# Substitutions in an antibody Fv against Dopa 4,5-dioxygenase

Target, Dopa 4,5-dioxygenase from Pezizomycotina: MSDPSLYTYPSPLEGYQNLPALPDERNDDGKSFKNPQTGVKSKAYSEFTSPIDNGVRGGFDVHIYFLQSDEGQTKFAKELWERIRREFPELRIYQPWDKPIGPHYTGMFEVNLFTPEQFGAFVPWLVINRGPLSALVHPNTGDDIRDHSQLATWMGEPLPVNLALLRRFLKSKA

Starting Fv, numbered sequentially along each chain: VH: EVQLVESGGGLVKPGGSLKLSCAASGFTVGNYHMSWVRQTPEKRLEWVAMIRDGESKTYYPDSVKGRFTISRDNAKNTLYLQMSSLRSEDTAMYYCARDSKTVIFDYWGQGTLVTVSS VL: DIQMTQSPASQSASLGESVTITCLASQTIWYDVAWYQQKPGKSPQLLIYAAERLADGVPSRFSGSGSGTKFSFKISSLQAEDFVSYYCQQSYRVPLTFGGGTKLEIK

A model of the two together, with the target as the first chain:
Amino acid sequence: MSDPSLYTYPSPLEGYQNLPALPDERNDDGKSFKNPQTGVKSKAYSEFTSPIDNGVRGGFDVHIYFLQSDEGQTKFAKELWERIRREFPELRIYQPWDKPIGPHYTGMFEVNLFTPEQFGAFVPWLVINRGPLSALVHPNTGDDIRDHSQLATWMGEPLPVNLALLRRFLKSKA
Amino acid sequence: EVQLVESGGGLVKPGGSLKLSCAASGFTVGNYHMSWVRQTPEKRLEWVAMIRDGESKTYYPDSVKGRFTISRDNAKNTLYLQMSSLRSEDTAMYYCARDSKTVIFDYWGQGTLVTVSS
Amino acid sequence: DIQMTQSPASQSASLGESVTITCLASQTIWYDVAWYQQKPGKSPQLLIYAAERLADGVPSRFSGSGSGTKFSFKISSLQAEDFVSYYCQQSYRVPLTFGGGTKLEIK
Repeated sequence: MSDPSLYTYPSPLEGYQNLPALPDERNDDGKSFKNPQTGVKSKAYSEFTSPIDNGVRGGFDVHIYFLQSDEGQTKFAKELWERIRREFPELRIYQPWDKPIGPHYTGMFEVNLFTPEQFGAFVPWLVINRGPLSALVHPNTGDDIRDHSQLATWMGEPLPVNLALLRRFLKSKA
Repeated sequence: EVQLVESGGGLVKPGGSLKLSCAASGFTVGNYHMSWVRQTPEKRLEWVAMIRDGESKTYYPDSVKGRFTISRDNAKNTLYLQMSSLRSEDTAMYYCARDSKTVIFDYWGQGTLVTVSS
Repeated sequence: DIQMTQSPASQSASLGESVTITCLASQTIWYDVAWYQQKPGKSPQLLIYAAERLADGVPSRFSGSGSGTKFSFKISSLQAEDFVSYYCQQSYRVPLTFGGGTKLEIK
């Protein structure tokens, strides 16, 4: 969908130059590496980091799709939606659409994730419990095209997202 | 029954300060995004502050950033707006609003009037 | 910032007629638009969210539509109590912004 060669990428080591050498030692399993003993956890454990804009919609959106003409998927999706509300009453969750809306070609419903704790609990839970449904996980960075393409993560079969509609709307700005 | 009741409005001179309160009942204020929205004498609606549920992260438009501070006291189930360096253009009816579904204001208080004039 | 351009600013109509109010967003907001009614001396009341969904207890003569940047709000078969003010609002990004309002007047 999006061509990665159209983007430039800073080095993952930007801002980490001139640090002491990493240990070459392995843990007792003989396979995994020991890491530096810094005594400090990453900020990523407590907050979504730049360039994620964790504002009104949260740092990540999760869209759970179902083929609305398929009675079995529709039933499963509505049961999953209810189960999410019972399991995660603190999550922001929206009423299912039984028709295409915005860039989404099928029925879907949406969950917003505001913290790494919410992300870390909900995402693995959804991997196990989503049944036959596909899900899109994307950040909110202010670049809607990239968020729904280059920065998107799919659970299950990836589905088309109407990026042409997105591009048309962005061109129509006054 | 969800209710929001604002108080603390009044007449204040330019450069002055006021602290508005919004007493909430029928729900726990810390479980929702909460906002202050003002309506000018020209009847324009302007969002002026939001505090996110669960955390104390706050958001403001440029017009009030640095002058207004939204906060809440979960033990009192009360939302606050501390206003300082008030200007005549801050004259408005100030509403407290709850967001419970799609970053939308499903419940509003009755408002408290702030008048900034010499 | 996302500007919401609401039109018309005022509209006259008779009982039983239909009216349509329009909001244009300066960039895509998908379907993240709400519509509010405000009676004189009262706070705004939510009528429509997510472009087309009726809030609880709102009569079916009210409807909303649109996606992307253009949104419409329609009142069918106007009642006496409907001749008040209406506002759209985008809920997609901070700063949250409102349309300039539409005052609906009888005659």

All structures and changes in binding described here were predicted by computer, and none was measured in the lab.

## Step 1: heavy G54D

Heavy G54D ranked lower than the starting design, which remained the incumbent. This CDR-H2 glycine had made no consistent contact with the target, and the variant could not be placed reliably, so contacts did not explain the result. The loop may have needed glycine's backbone freedom or disfavored another negative charge.

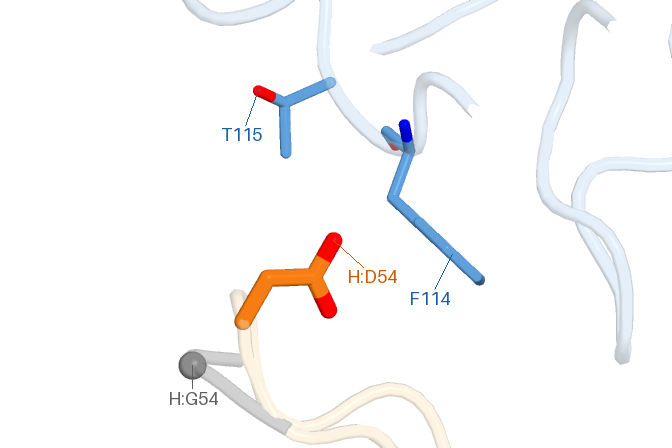
Heavy G54D near target F114 and T115, with the old side chain in gray, the new one in orange and target residues in blue. The close-ups each come from a single predicted structure, whose polar contacts are dashed; the description keeps to bonds found in a majority of the models.

## Step 2: light Y92H

With light Y92H in CDR-L3, the design ranked far lower. The tyrosine had rested against target R57 and hydrogen-bonded to target D144, whereas the histidine variant had no dependable binding geometry. A smaller ring with less reach probably could not serve both partners.

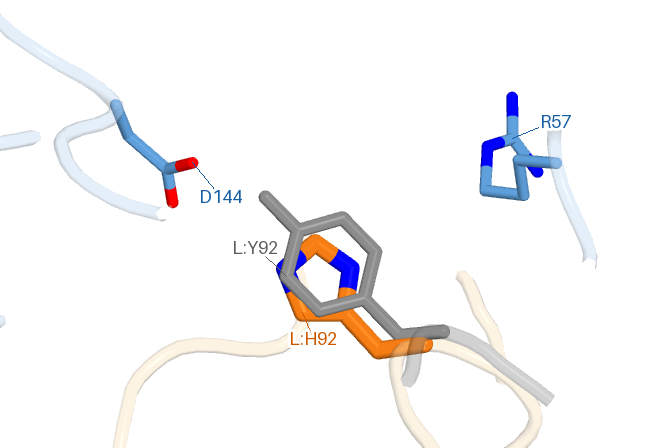
Light Y92H with target R57 and D144.

## Step 3: heavy R52K

Heavy R52K, in CDR-H2, also ranked far below the incumbent. The arginine had formed hydrogen bonds with the side chain and backbone of target N54 while lying against target F114. The lysine variant's placement was uncertain. Since the charge was preserved, the site likely depended on arginine's flat guanidinium group, which can donate hydrogen bonds in several directions.

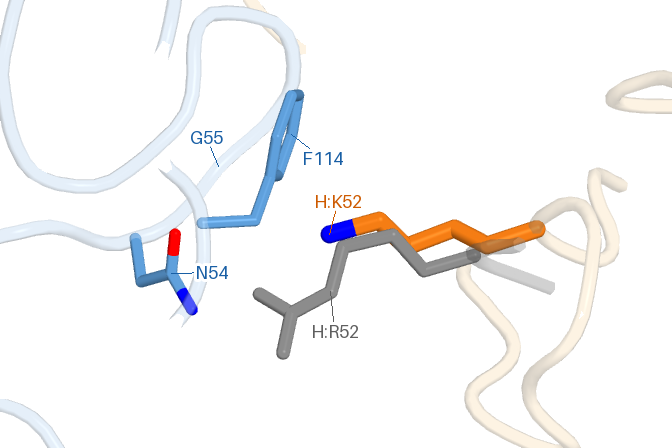
Heavy R52K with target N54, G55 and F114.

## Step 4: heavy T102W

The CDR-H3 substitution heavy T102W ranked much lower. Threonine had sat against target Y94, and no convincing complex emerged with tryptophan. The large indole ring may have crowded a spot suited to a compact side chain.

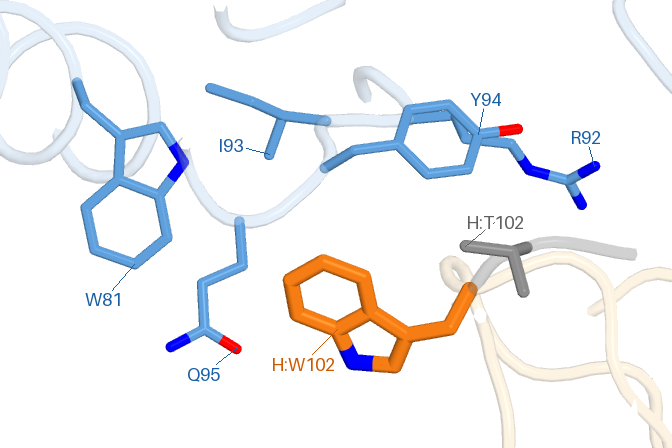
Heavy T102W with target W81 and the stretch from R92 to Q95.

## Step 5: heavy H33F

Heavy H33F ranked about level with the incumbent and was not kept. In CDR-H1, histidine had hydrogen-bonded to target R92 and touched target F114. Phenylalanine gave up the hydrogen bond but packed against both residues, suggesting that an aromatic face could stand in for the polar contact.

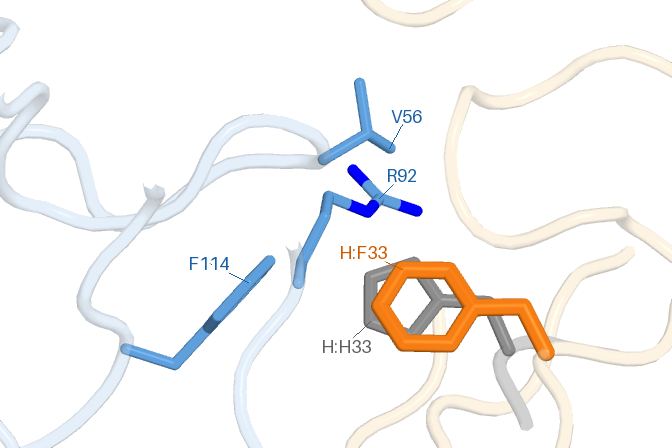
Heavy H33F with target V56, R92 and F114.

## Step 6: light A50L

Light A50L ranked lower. This CDR-L2 alanine had nestled against target W97, and the leucine variant did not settle into a reliable arrangement. Although leucine is also hydrophobic, there was probably little room for more than a methyl group beside that ring.

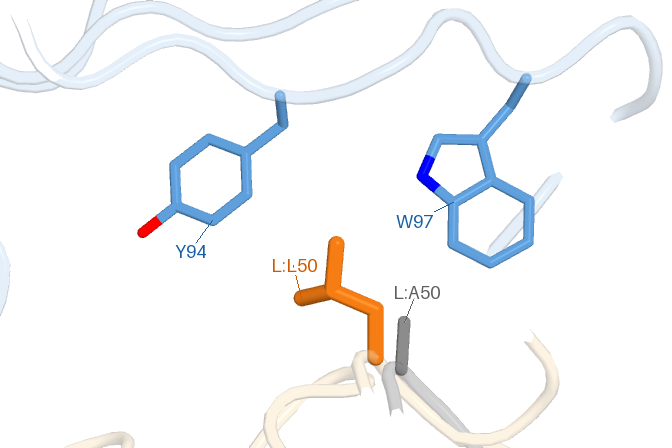
Light A50L with target Y94 and W97.

## Step 7: heavy Y59Q

The ranking was essentially unchanged by heavy Y59Q in CDR-H2, and the incumbent stayed. Tyrosine had hydrogen-bonded to the backbone of target N54 and covered target G55, while glutamine only grazed G55. Those tyrosine contacts appeared dispensable in this design, at least with a neutral, flexible replacement.

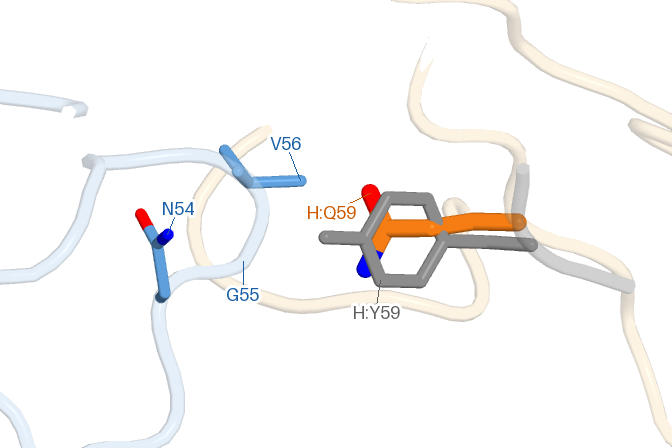
Heavy Y59Q with target N54, G55 and V56.

## Step 8: heavy H33W

Heavy H33W ranked higher and became the incumbent. Like phenylalanine at this CDR-H1 position, tryptophan traded histidine's hydrogen bond for packing against target R92 and stayed in touch with F114. It also reached target V56. The broader ring plausibly filled the space between these loop residues better than either smaller ring had.

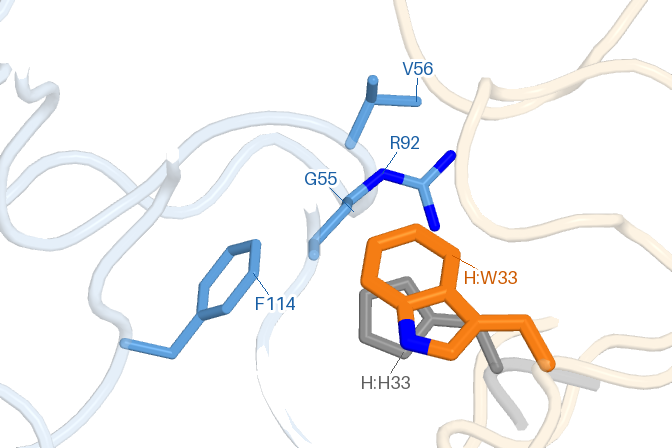
Heavy H33W with target G55, V56, R92 and F114.

## Step 9: light Y49L

Made on the new incumbent, light Y49L ranked far lower. The framework tyrosine, just before CDR-L2, had hydrogen-bonded to target Q95. With leucine, the modelled docking became unreliable. Leucine lacks both the hydroxyl and the ring, so either the bond or the ring's support of neighboring loops could have mattered.

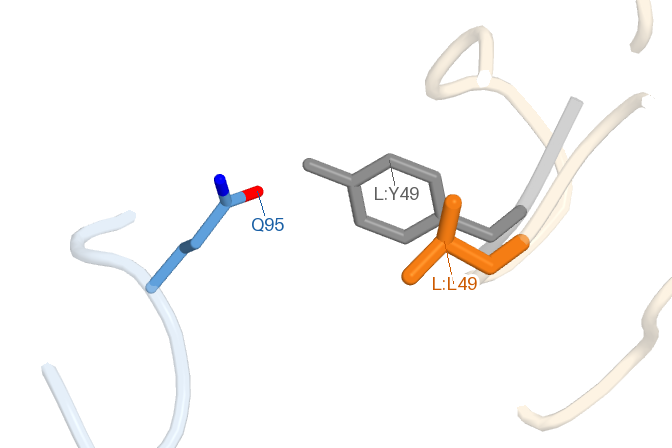
Light Y49L with target Q95.

## Step 10: heavy D53S

Heavy D53S, in CDR-H2, ranked higher, making heavy H33W/D53S the incumbent. The aspartate had only brushed target E90, whereas serine packed against it and hydrogen-bonded to its backbone. Heavy N31 also gained contact with target P89, and heavy E55 with target T115. Removing a negative charge beside a glutamate likely relieved repulsion and let the heavy-chain loops sit closer.

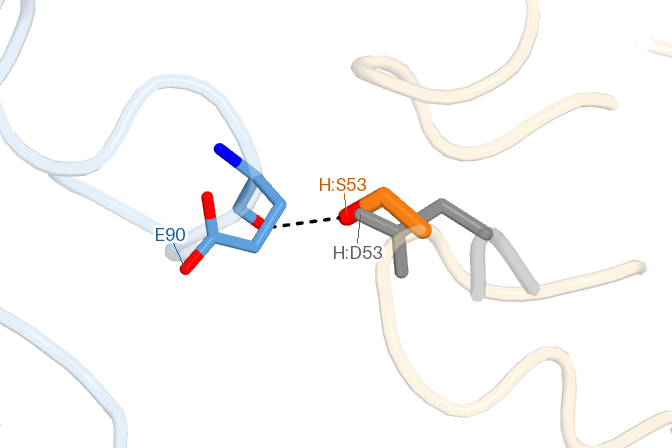
Heavy D53S with target E90.

## Step 11: light R53I

Light R53I ranked below the updated incumbent. From CDR-L2, arginine had hydrogen-bonded to the backbone of target Q95 and P96 and lain along Q95 and W97. Isoleucine retained only the W97 contact, and neighboring light E52 lost its packing on that ring. Hydrophobic contact alone apparently could not replace a long side chain able to reach backbone carbonyls.

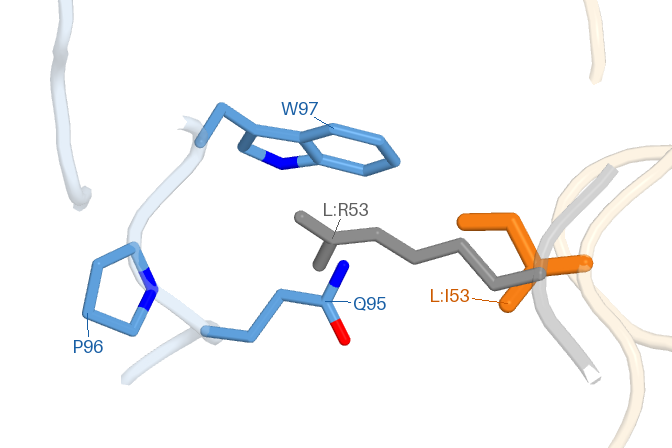
Light R53I with target Q95, P96 and W97.

## Step 12: heavy Y59D

Heavy Y59D ranked far lower. In the incumbent, this CDR-H2 tyrosine now hydrogen-bonded to target D53 and still covered G55, but aspartate made no lasting contact. Heavy N31, M50 and S53 also lost their packing on target P89, G55 and E90, respectively. Neutral glutamine had been tolerated in the earlier design, so repulsion from target D53 seemed a likelier cause than loss of the ring alone.

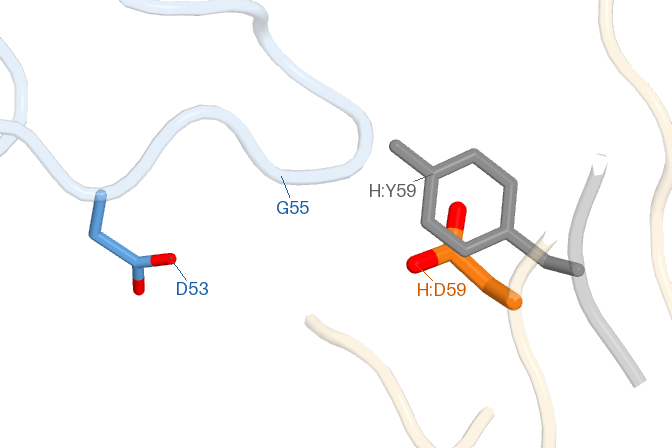
Heavy Y59D with target D53 and G55.

## Step 13: light Q27N

Light Q27N ranked about the same as the incumbent and was not carried forward. Neither amide at this CDR-L1 position engaged the target consistently, so shortening it had little to disturb directly. The salt bridge from light D32 to target R57 disappeared, without an evident cost.

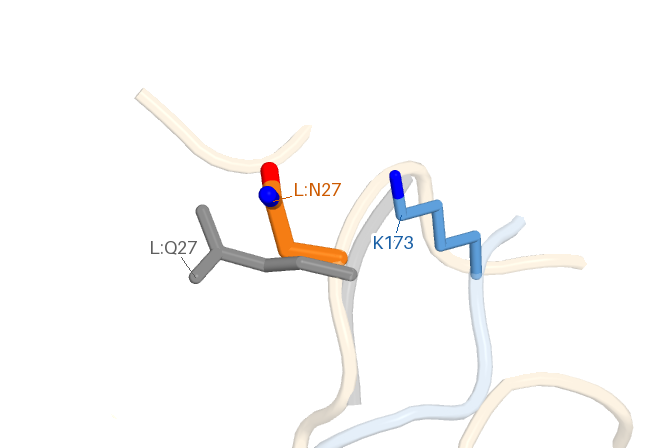
Light Q27N near target K173.

## Step 14: heavy W33R

A much lower ranking followed heavy W33R in CDR-H1. Tryptophan had spanned target V56, R92 and F114, while the arginine variant yielded no trustworthy arrangement. Histidine, phenylalanine and tryptophan had each offered a ring here. Arginine probably matched the surface poorly and brought a positive charge too near target R92.

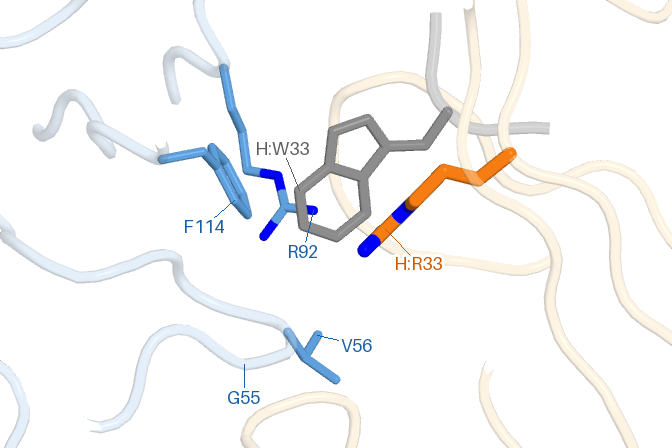
Heavy W33R with target G55, V56, R92 and F114.

## Step 15: heavy Y59W

Heavy Y59W ranked far beneath the incumbent. Tryptophan kept the CDR-H2 contact with target G55 but lost tyrosine's hydrogen bond to target D53. Heavy R52 also lost its salt bridge to target D53 and its hydrogen bond to the G55 backbone, and heavy N31 came away from target P89. The bulky ring may have disrupted a polar network that a slimmer, neutral side chain could leave intact.

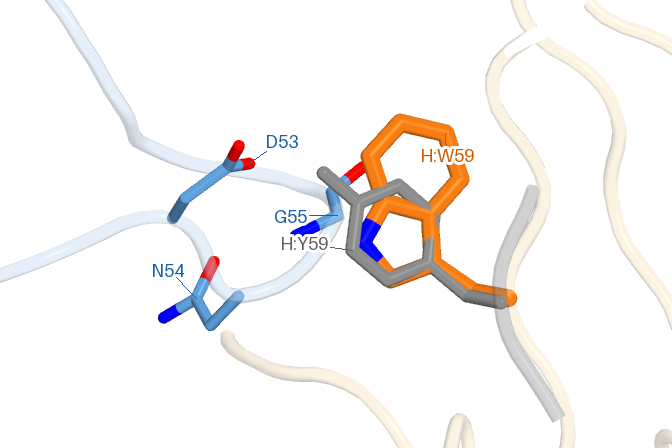
Heavy Y59W with target D53, N54 and G55.

## Step 16: light L96I

Light L96I left the ranking about where it was, so the incumbent was retained. Both isomers at this CDR-L3 position made only glancing contact with target V56, consistent with little sensitivity to their branching. Heavy K101 gained a contact with target I93, to no clear benefit.

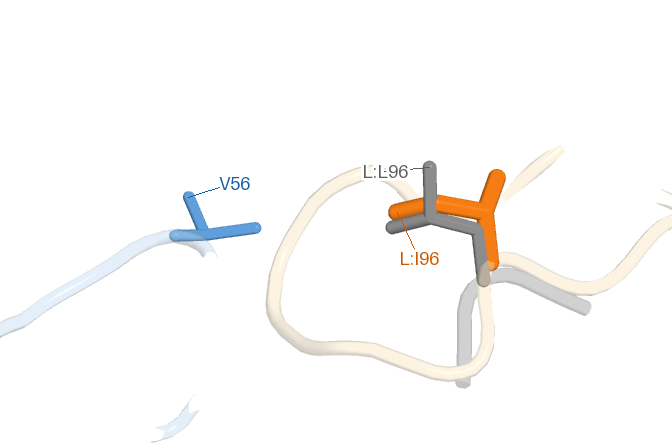
Light L96I with target V56.

## The final design

The best design overall was heavy H33W/D53S, with the light chain unchanged. It ranked far higher than the start, although its predicted interface was only moderately confident.

Final sequences: VH: EVQLVESGGGLVKPGGSLKLSCAASGFTVGNYWMSWVRQTPEKRLEWVAMIRSGESKTYYPDSVKGRFTISRDNAKNTLYLQMSSLRSEDTAMYYCARDSKTVIFDYWGQGTLVTVSS VL: DIQMTQSPASQSASLGESVTITCLASQTIWYDVAWYQQKPGKSPQLLIYAAERLADGVPSRFSGSGSGTKFSFKISSLQAEDFVSYYCQQSYRVPLTFGGGTKLEIK

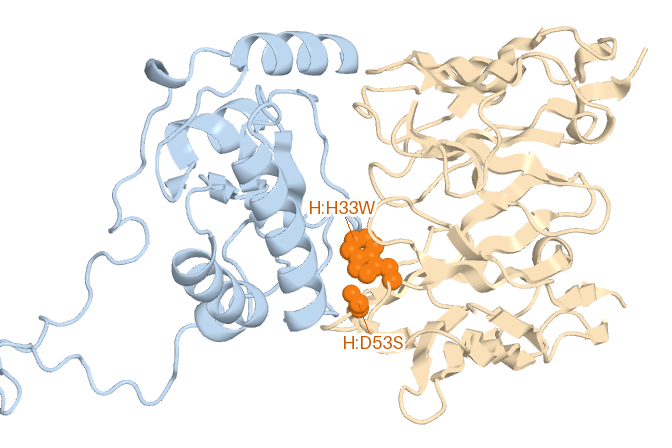
The final complex, with the target in pale blue, the binder in pale orange and the side chains from heavy H33W/D53S as orange spheres.

## What the predictions favored

The modelled interface centered on the target loops at D53–R57 and P89–I101, together with F114. On the heavy chain, the predictions favored a broad aromatic at position 33, ideally tryptophan, to span target V56, R92 and F114, while heavy D99 paired with R92. They favored a small, neutral hydrogen-bonding residue at heavy 53 beside target E90, arginine at heavy 52 against the target D53–G55 turn, and compact threonine at heavy 102 against target Y94. Tyrosine suited heavy 59, where glutamine was tolerated only as tested in the starting design, and glycine was preferred to aspartate at heavy 54.

On the light chain, the predictions favored Y49 for bonding to target Q95, small A50 against target W97, R53 for reaching the target Q95–P96 backbone, and Y92 against target R57. Light W30 and Y31 covered hydrophobic target residues L166/F169 and W97/I101, respectively, but were never varied. Light 27 and 96 accepted conservative substitutions without gain.

The predictions argued against placing like charges near target D53, E90 or R92, adding bulk at heavy 59, heavy 102 or light 50, and replacing the hydrogen-bonding arginines and light-chain tyrosines with shorter side chains, even chemically similar ones.